A loop cysteine, the first in a Cys-X-X-Cys motif, distinguished the site that a 126-residue nanobody was modelled against. The target was a glutaredoxin family protein from Oceanidesulfovibrio. All structures were computed, and every effect on binding was predicted from them rather than measured.

Target sequence: MTKPKLFALSTCVHCAKVKELLISLNVDFDTLYVDRLAGDERNHRMRELKGYNPEISFPTLVVGDQVVIGAKEQRIREILLGE

Starting nanobody: EVQLVESGGGLVQPGGSLRLSCAASGRMKNWVYSAWYRQAPGKGRELVAGIAITSHIEYADSVKGRFTISRDNAKNTLYLQMNSLRPEDTAVYYCVAAFIFYAKTSGLWILRTHYWGQGTLVTVSS

Co-folded model of the target and the binder:
Amino acid sequence: MTKPKLFALSTCVHCAKVKELLISLNVDFDTLYVDRLAGDERNHRMRELKGYNPEISFPTLVVGDQVVIGAKEQRIREILLGE
Amino acid sequence: EVQLVESGGGLVQPGGSLRLSCAASGRMKNWVYSAWYRQAPGKGRELVAGIAITSHIEYADSVKGRFTISRDNAKNTLYLQMNSLRPEDTAVYYCVAAFIFYAKTSGLWILRTHYWGQGTLVTVSS
């Protein structure tokens, strides 16, 4: 299974809810807090996020070719658990 | 709408100093990233320095140790202190900011980027 990547903001409640869900599912994932980046890495990650989600909104969860925009718990469970 | 206004540019001799200011006006919320970019004649825009909401700062290698970015959140103002200026620092300097807002209908936080000032010219020559 491709390691999930969560694009998030530090103060975003819905981002925290997605993170808590992934932890509760015992999933190994990366979190990218875009509002903590300042230089060329920020620009790179913004371009990456825009490729997945042109609106540039948070949370955005990427699992391989699949993208979940927003804290859509049921959709996230379907992707990660095969349901 | 947010507007960014740069000031403090001018002509200065090599080795001199300048302090750029960028005042944000209009409806401001959640200022989560700000930066200075510059564009030399015939070249593209390049990042000079960026500061995240967490106060994490990144500098371009070419300006490390000479330039200092800072932000006064109470005044909605971004600063760039430029010391030990060199002719290659000659460029138009732009202030850039990103803000977030909450879209209640979707339940999403949306990051608005690409707020740019008009630019302020810095010329470093004898």

Residues were numbered sequentially along each chain, not by an antibody scheme. Every substitution was made in the binder, and each variant was compared with its parent, the best design up to that point.

Ala52→Asn enlarged a CDR2 residue that rested against target Arg36. With it, the binder ranked below the parent in predicted binding. The variant could not be placed reliably on the target, so its contacts were unknown, but a larger, polar amide may have fitted poorly where a methyl group had been.

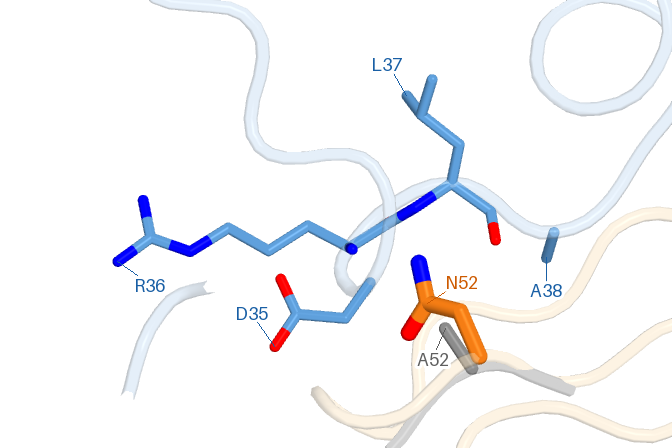
Ala52→Asn is overlaid on the parent's pose near target Asp35, Arg36, Leu37 and Ala38, with the old side chain gray, the new one orange and target residues blue. Only one of the repeated predictions is pictured each time, with dashes for its possible hydrogen bonds; the text counts only contacts that most of the models share.

Ile51→Asn and Ile100→Asn together replaced a CDR2 residue that grazed target Ala38 and a CDR3 residue that lay against target Leu9. Their computed effect on binding was unfavorable. No dependable complex emerged. Losing nonpolar surface could have weakened the Leu9 contact or the nanobody's own packing, and neither substitution could be singled out.

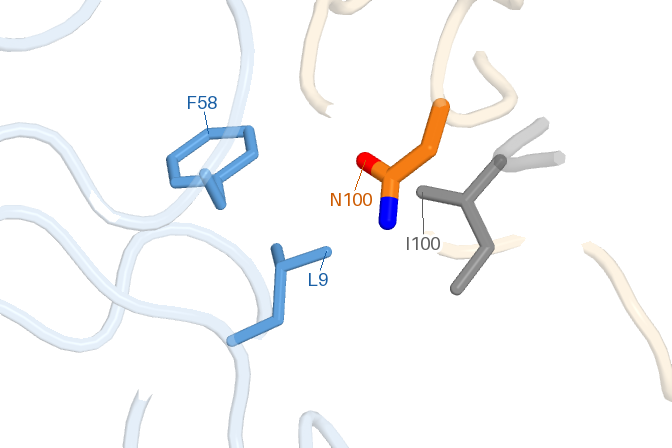
Ile100→Asn is overlaid on the parent's pose beside target Leu9 and Phe58.

Leu108→Arg put a charge where CDR3 met target Ser57 and Ile69. Judged against the parent, it was predicted to diminish binding. The binding geometry was uncertain, though a guanidinium group was plausibly a poorer neighbor than leucine for the target's isoleucine.

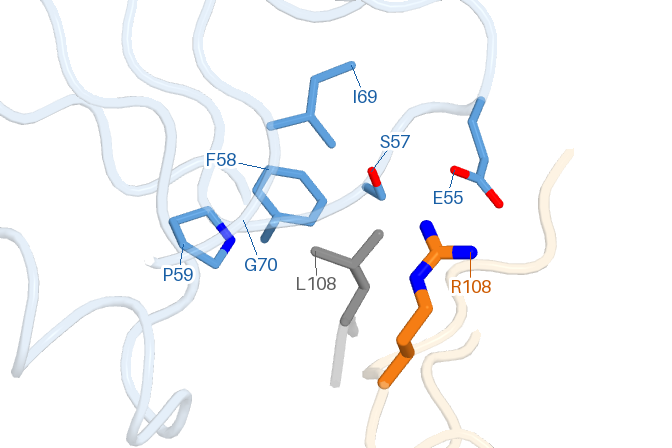
Leu108→Arg is overlaid on the parent's pose near target Ser57, Phe58 and Ile69.

Tyr102→Phe removed the hydroxyl from a CDR3 ring that leaned on target His14. Predicted binding moved upward, and this variant became the parent. The phenylalanine held no consistent contact with the target in this model, so the contacts did not explain the gain.

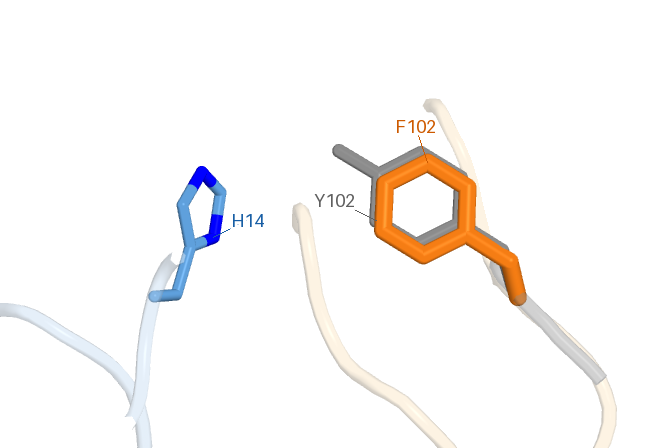
Tyr102→Phe is shown with target His14.

Ala98→Gln lengthened a CDR3 residue that scarcely reached target Arg42. The models indicated that binding would probably be improved, and the substitution was carried forward with Phe102. Gln98 formed a hydrogen bond to Arg42, suggesting that it had the reach and the acceptor oxygen that alanine lacked. In CDR2, Thr54 also gained contact with target Asp35, and His56 with target Leu37.

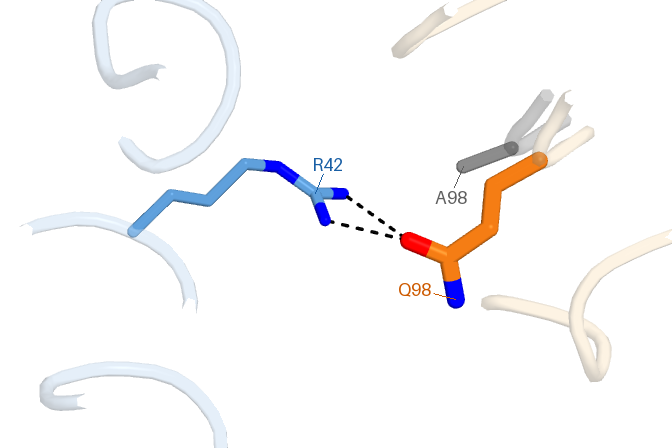
Ala98→Gln is shown with target Arg42.

Trp109→Val shrank a CDR3 residue that covered target Leu9 and Cys12 and shared a backbone hydrogen bond with target Phe58. It was a large predicted loss for binding. The models gave no trustworthy arrangement of the two proteins. Valine, although hydrophobic, probably could not span the surface that the indole had covered.

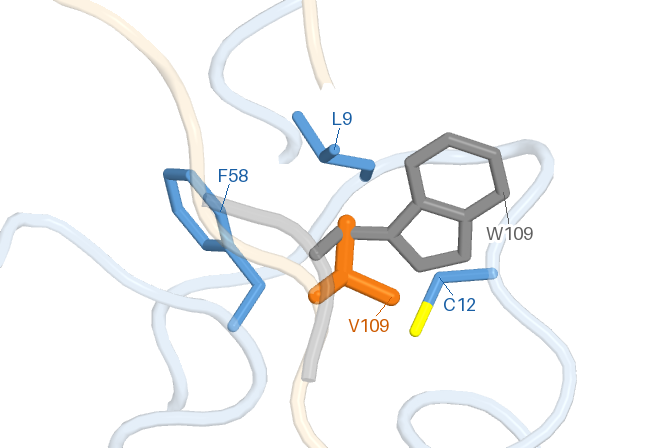
Trp109→Val is shown with target Leu9, Cys12 and Phe58.

Trp109→Phe and Leu111→Arg altered that same tryptophan and a CDR3 leucine that touched target Met46 and Ile56, pairing with the latter through the backbone. The double variant ranked far below the parent in predicted binding. Its contacts were unresolved. The smaller ring, the charge beside nonpolar residues, or both could have been responsible.

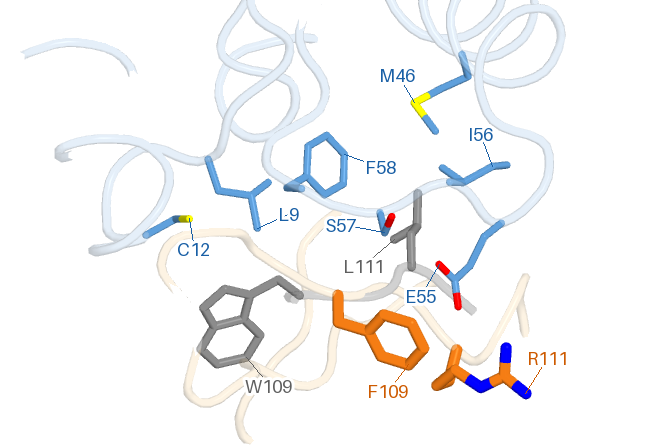
Trp109→Phe and Leu111→Arg are overlaid on the parent's pose near target Leu9, Cys12, Met46, Ile56 and Phe58.

Glu58→Met and Ile100→Val changed a CDR2 residue lying over target Ala38 and Gly39 and the CDR3 residue against target Leu9. The modelled effect on binding was unfavorable. Met58 kept the glutamate's contacts, but Val100 only brushed Leu9, and binder His56 lost its packing on target Leu37 and Ala38. Valine's shorter reach was a plausible cause, although it was not tested alone.

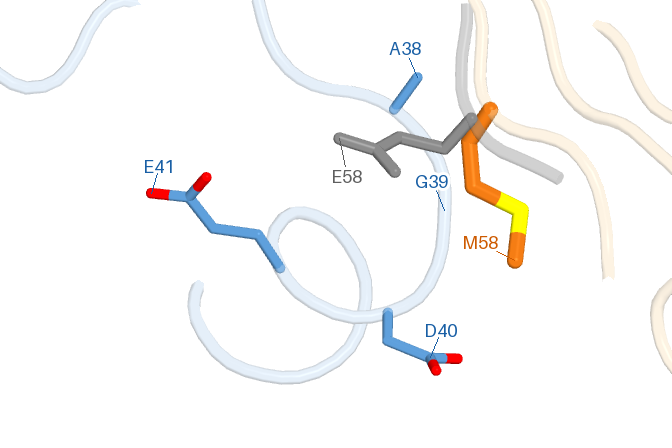
Glu58→Met is shown with target Ala38, Gly39, Asp40 and Glu41.

Leu108→Ser replaced the leucine against target Ser57 and Ile69 with a small polar residue. Relative to the parent, it conferred greatly diminished binding in the models. Serine made only glancing contact with target Ser57, Phe58, Ile69 and Gly70. Together with the arginine variant, this suggested that the position needed nonpolar bulk.

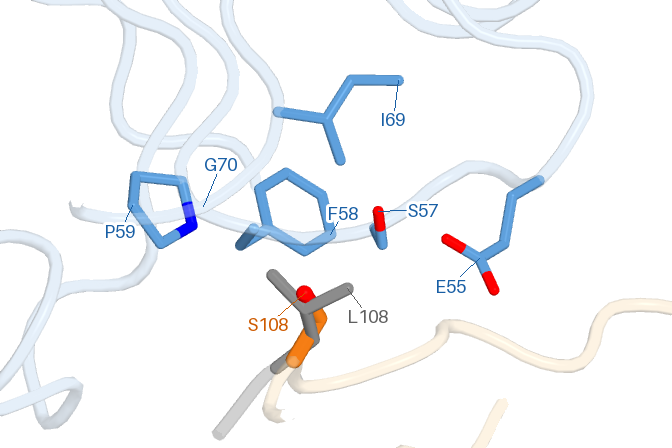
Leu108→Ser is shown with target Ser57, Phe58, Ile69 and Gly70.

Trp109→Gln exchanged the indole over target Leu9 and Cys12 for a flexible amide. Predicted binding fell steeply. No well-defined complex was obtained. Glutamine could donate a hydrogen bond as tryptophan could, so the broad nonpolar face was more likely the missing feature.

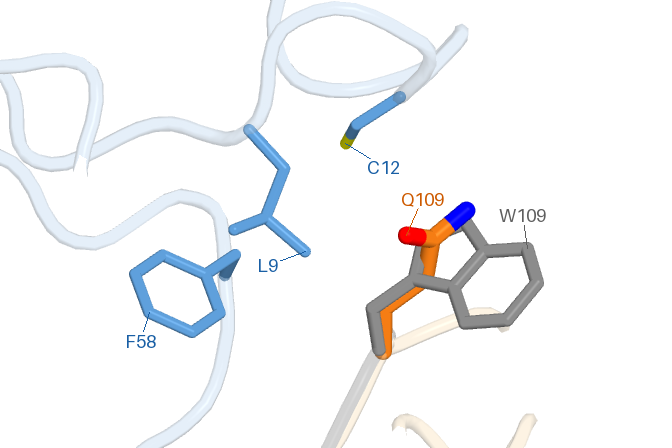
Trp109→Gln is shown with target Leu9, Cys12 and Phe58.

Ala52→His and Trp109→Ile enlarged the CDR2 alanine, which in this parent lightly touched target Asp35, Leu37 and Ala38, and removed the ring over target Leu9 and Cys12. Binding was expected to be severely compromised. The binder's position could not be established. The result agreed with the earlier losses at both sites, but could not be apportioned between them.

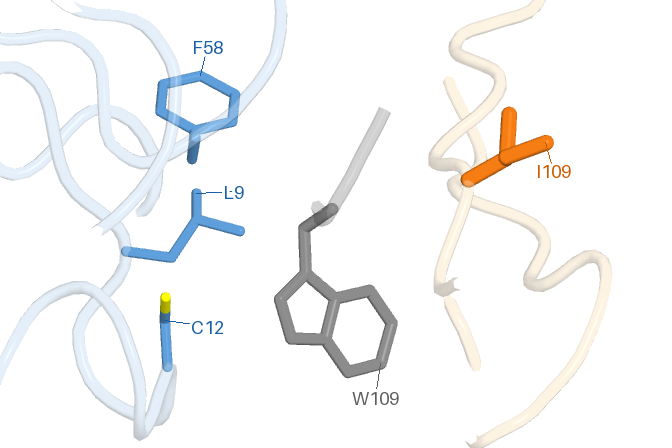
Trp109→Ile is overlaid on the parent's pose near target Leu9, Cys12 and Phe58.

Ile53→Asn altered a CDR2 residue in marginal contact with target Asp35. It was a large loss for computed binding. The variant had no reliable placement, and so faint an original contact did not explain the size of the drop. An effect on the shape of CDR2 was one possibility.

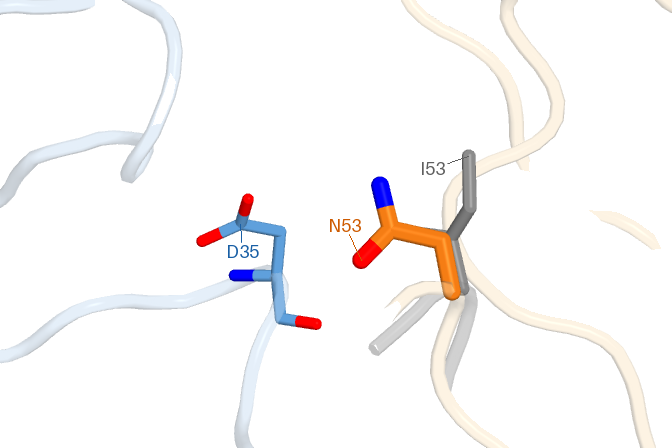
Ile53→Asn is shown with target Asp35.

His56→Phe and Leu111→Ala replaced a CDR2 histidine lying along target Arg36, Leu37 and Ala38 and truncated the leucine against target Met46 and Ile56. With both, the design was predicted to rank far below the parent as a binder. No contacts could be assigned with confidence. Alanine retained the backbone groups that paired with Ile56, so lost side-chain packing there, or the change of ring in CDR2, may have been the cause.

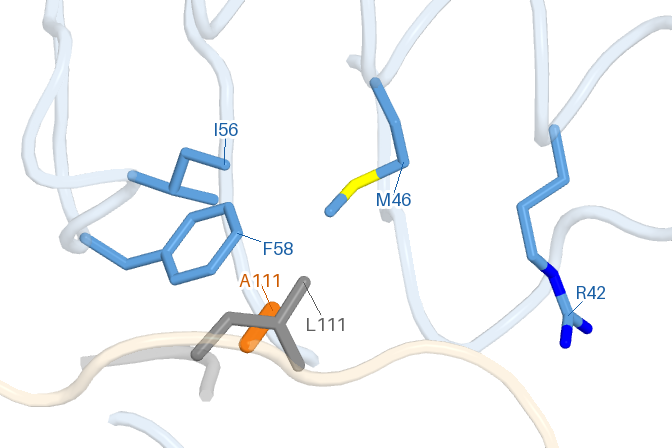
Leu111→Ala is shown with target Arg42, Met46, Ile56 and Phe58.

Glu58→Asp shortened the acidic residue over target Ala38 and Gly39. Its predicted effect on binding was essentially null, and the parent was retained. Aspartate kept the same contacts, while binder Trp109 gained packing against target Phe58. The extra methylene of glutamate apparently mattered little.

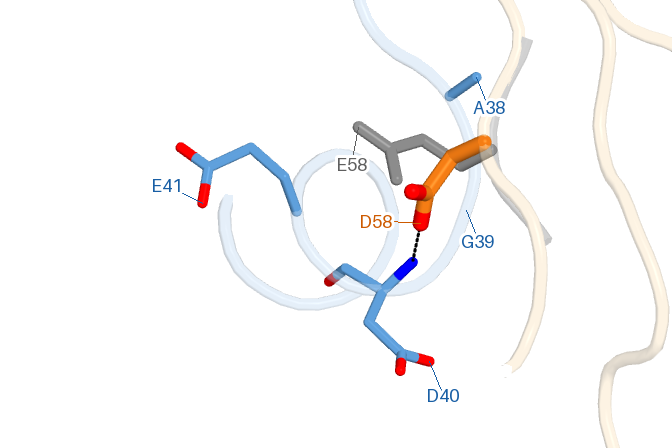
Glu58→Asp is shown with target Ala38, Gly39, Asp40 and Glu41.

Tyr33→Asn and Gly107→Trp removed a CDR1 ring set against target Ala38 and Arg42 and added bulk to a CDR3 glycine whose backbone hydrogen-bonded to target His14. Compared with the parent, the pair sharply diminished predicted binding. The modelled complex was too uncertain to interpret. Loss of the tyrosine's packing and crowding by the new indole were both possible explanations.

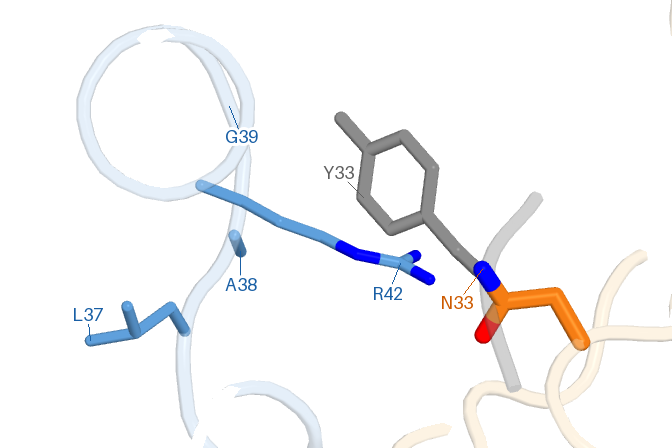
Tyr33→Asn is shown with target Leu37, Ala38, Gly39 and Arg42.

Val32→Asp introduced an acid at a CDR1 position that just reached target Arg42. Computed binding moved strongly downward. No credible complex supported a salt bridge to the arginine. The valine may instead have served to support the nanobody's loops, a role poorly suited to a charged group.

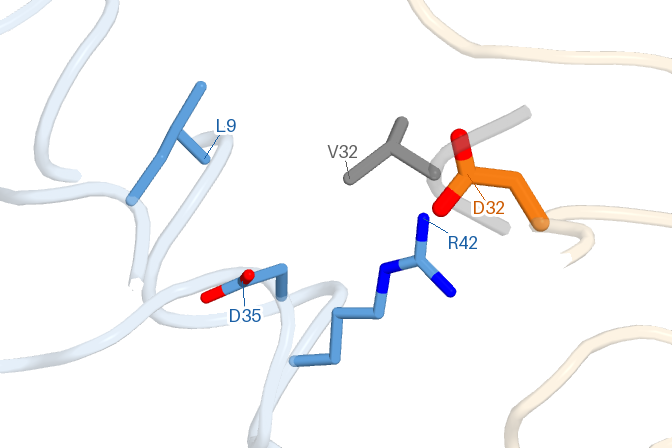
Val32→Asp is shown with target Leu9, Asp35 and Arg42.

Val32→Ala and Leu111→Arg trimmed the same valine near target Arg42 and placed a charge at the contact with target Met46 and Ile56. The prediction was that binding would be badly compromised. The binding mode again remained undefined. Every variant that replaced Leu111 had fared much worse, but each carried a second substitution, leaving the leucine's own contribution uncertain.

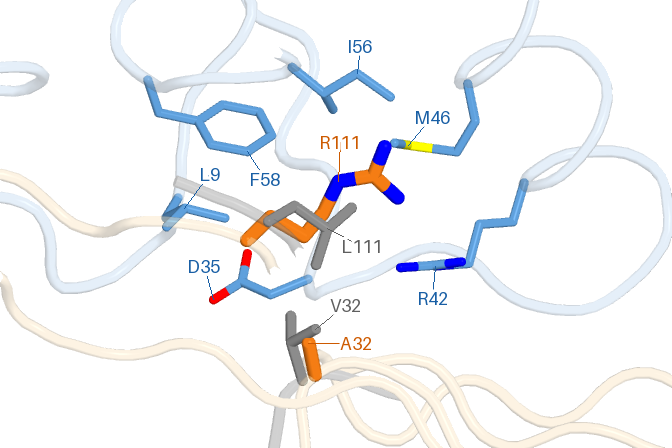
Leu111→Arg and Val32→Ala are overlaid on the parent's pose near target Leu9, Arg42, Met46 and Ile56.

Ile53→Arg and Gly107→Gln placed long polar side chains at the CDR2 position skimming target Asp35 and the CDR3 position whose backbone bonded to target His14. The pair was a predicted gain for binding, and both substitutions were kept. Arg53 formed a salt bridge with Asp35 and a hydrogen bond to target Thr11, while Gln107 hydrogen-bonded to His14 and lay against it. Binder Trp109 gained packing on target Phe58, and binder Leu111 lost its contact with target Met46. The new polar pairings probably accounted for the gain, although neither substitution was isolated.

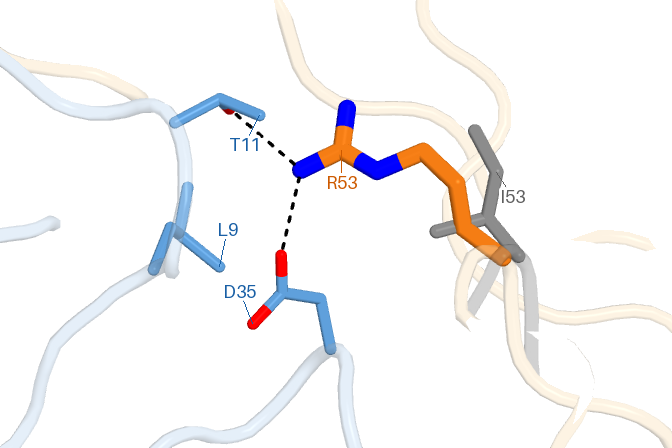
Ile53→Arg is shown with target Leu9, Thr11 and Asp35.

The best design overall combined Ile53→Arg, Ala98→Gln, Tyr102→Phe and Gly107→Gln. It ranked far above the start in predicted binding, and its interface was modelled with moderate confidence.

Final nanobody: EVQLVESGGGLVQPGGSLRLSCAASGRMKNWVYSAWYRQAPGKGRELVAGIARTSHIEYADSVKGRFTISRDNAKNTLYLQMNSLRPEDTAVYYCVAQFIFFAKTSQLWILRTHYWGQGTLVTVSS

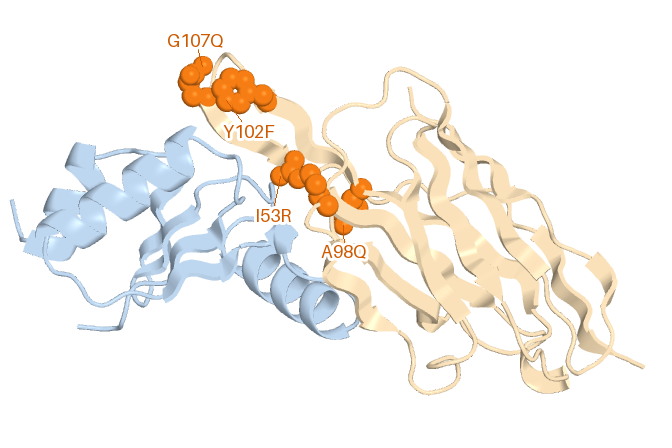
The final complex is shown with the target pale blue, the binder pale orange and the side chains that differ from the start as orange spheres.

Taken together, the predictions favored a binder whose CDR3 paired its backbone with target Ile56 and Phe58 and presented large nonpolar side chains alongside. The clearest preferences were for Trp109 over target Leu9, Cys12 and Phe58, and for Leu108 against target Ser57 and Ile69. Support for binder Ile100, Leu111 and Tyr33 came only from double variants. Phenylalanine was preferred to tyrosine at binder position 102, where it touched target His14 in the final model.

Around that core, the models favored polar side chains long enough to reach a specific partner: Gln98 for target Arg42 and, as a pair, Arg53 for target Asp35 and Thr11 with Gln107 for target His14. Binder position 58 accepted either acidic residue. The predictions argued against shrinking Trp109, making position 108 polar or charged, and placing asparagine at 52 or 53 or aspartate at 32, even where the original residue made little contact with the target.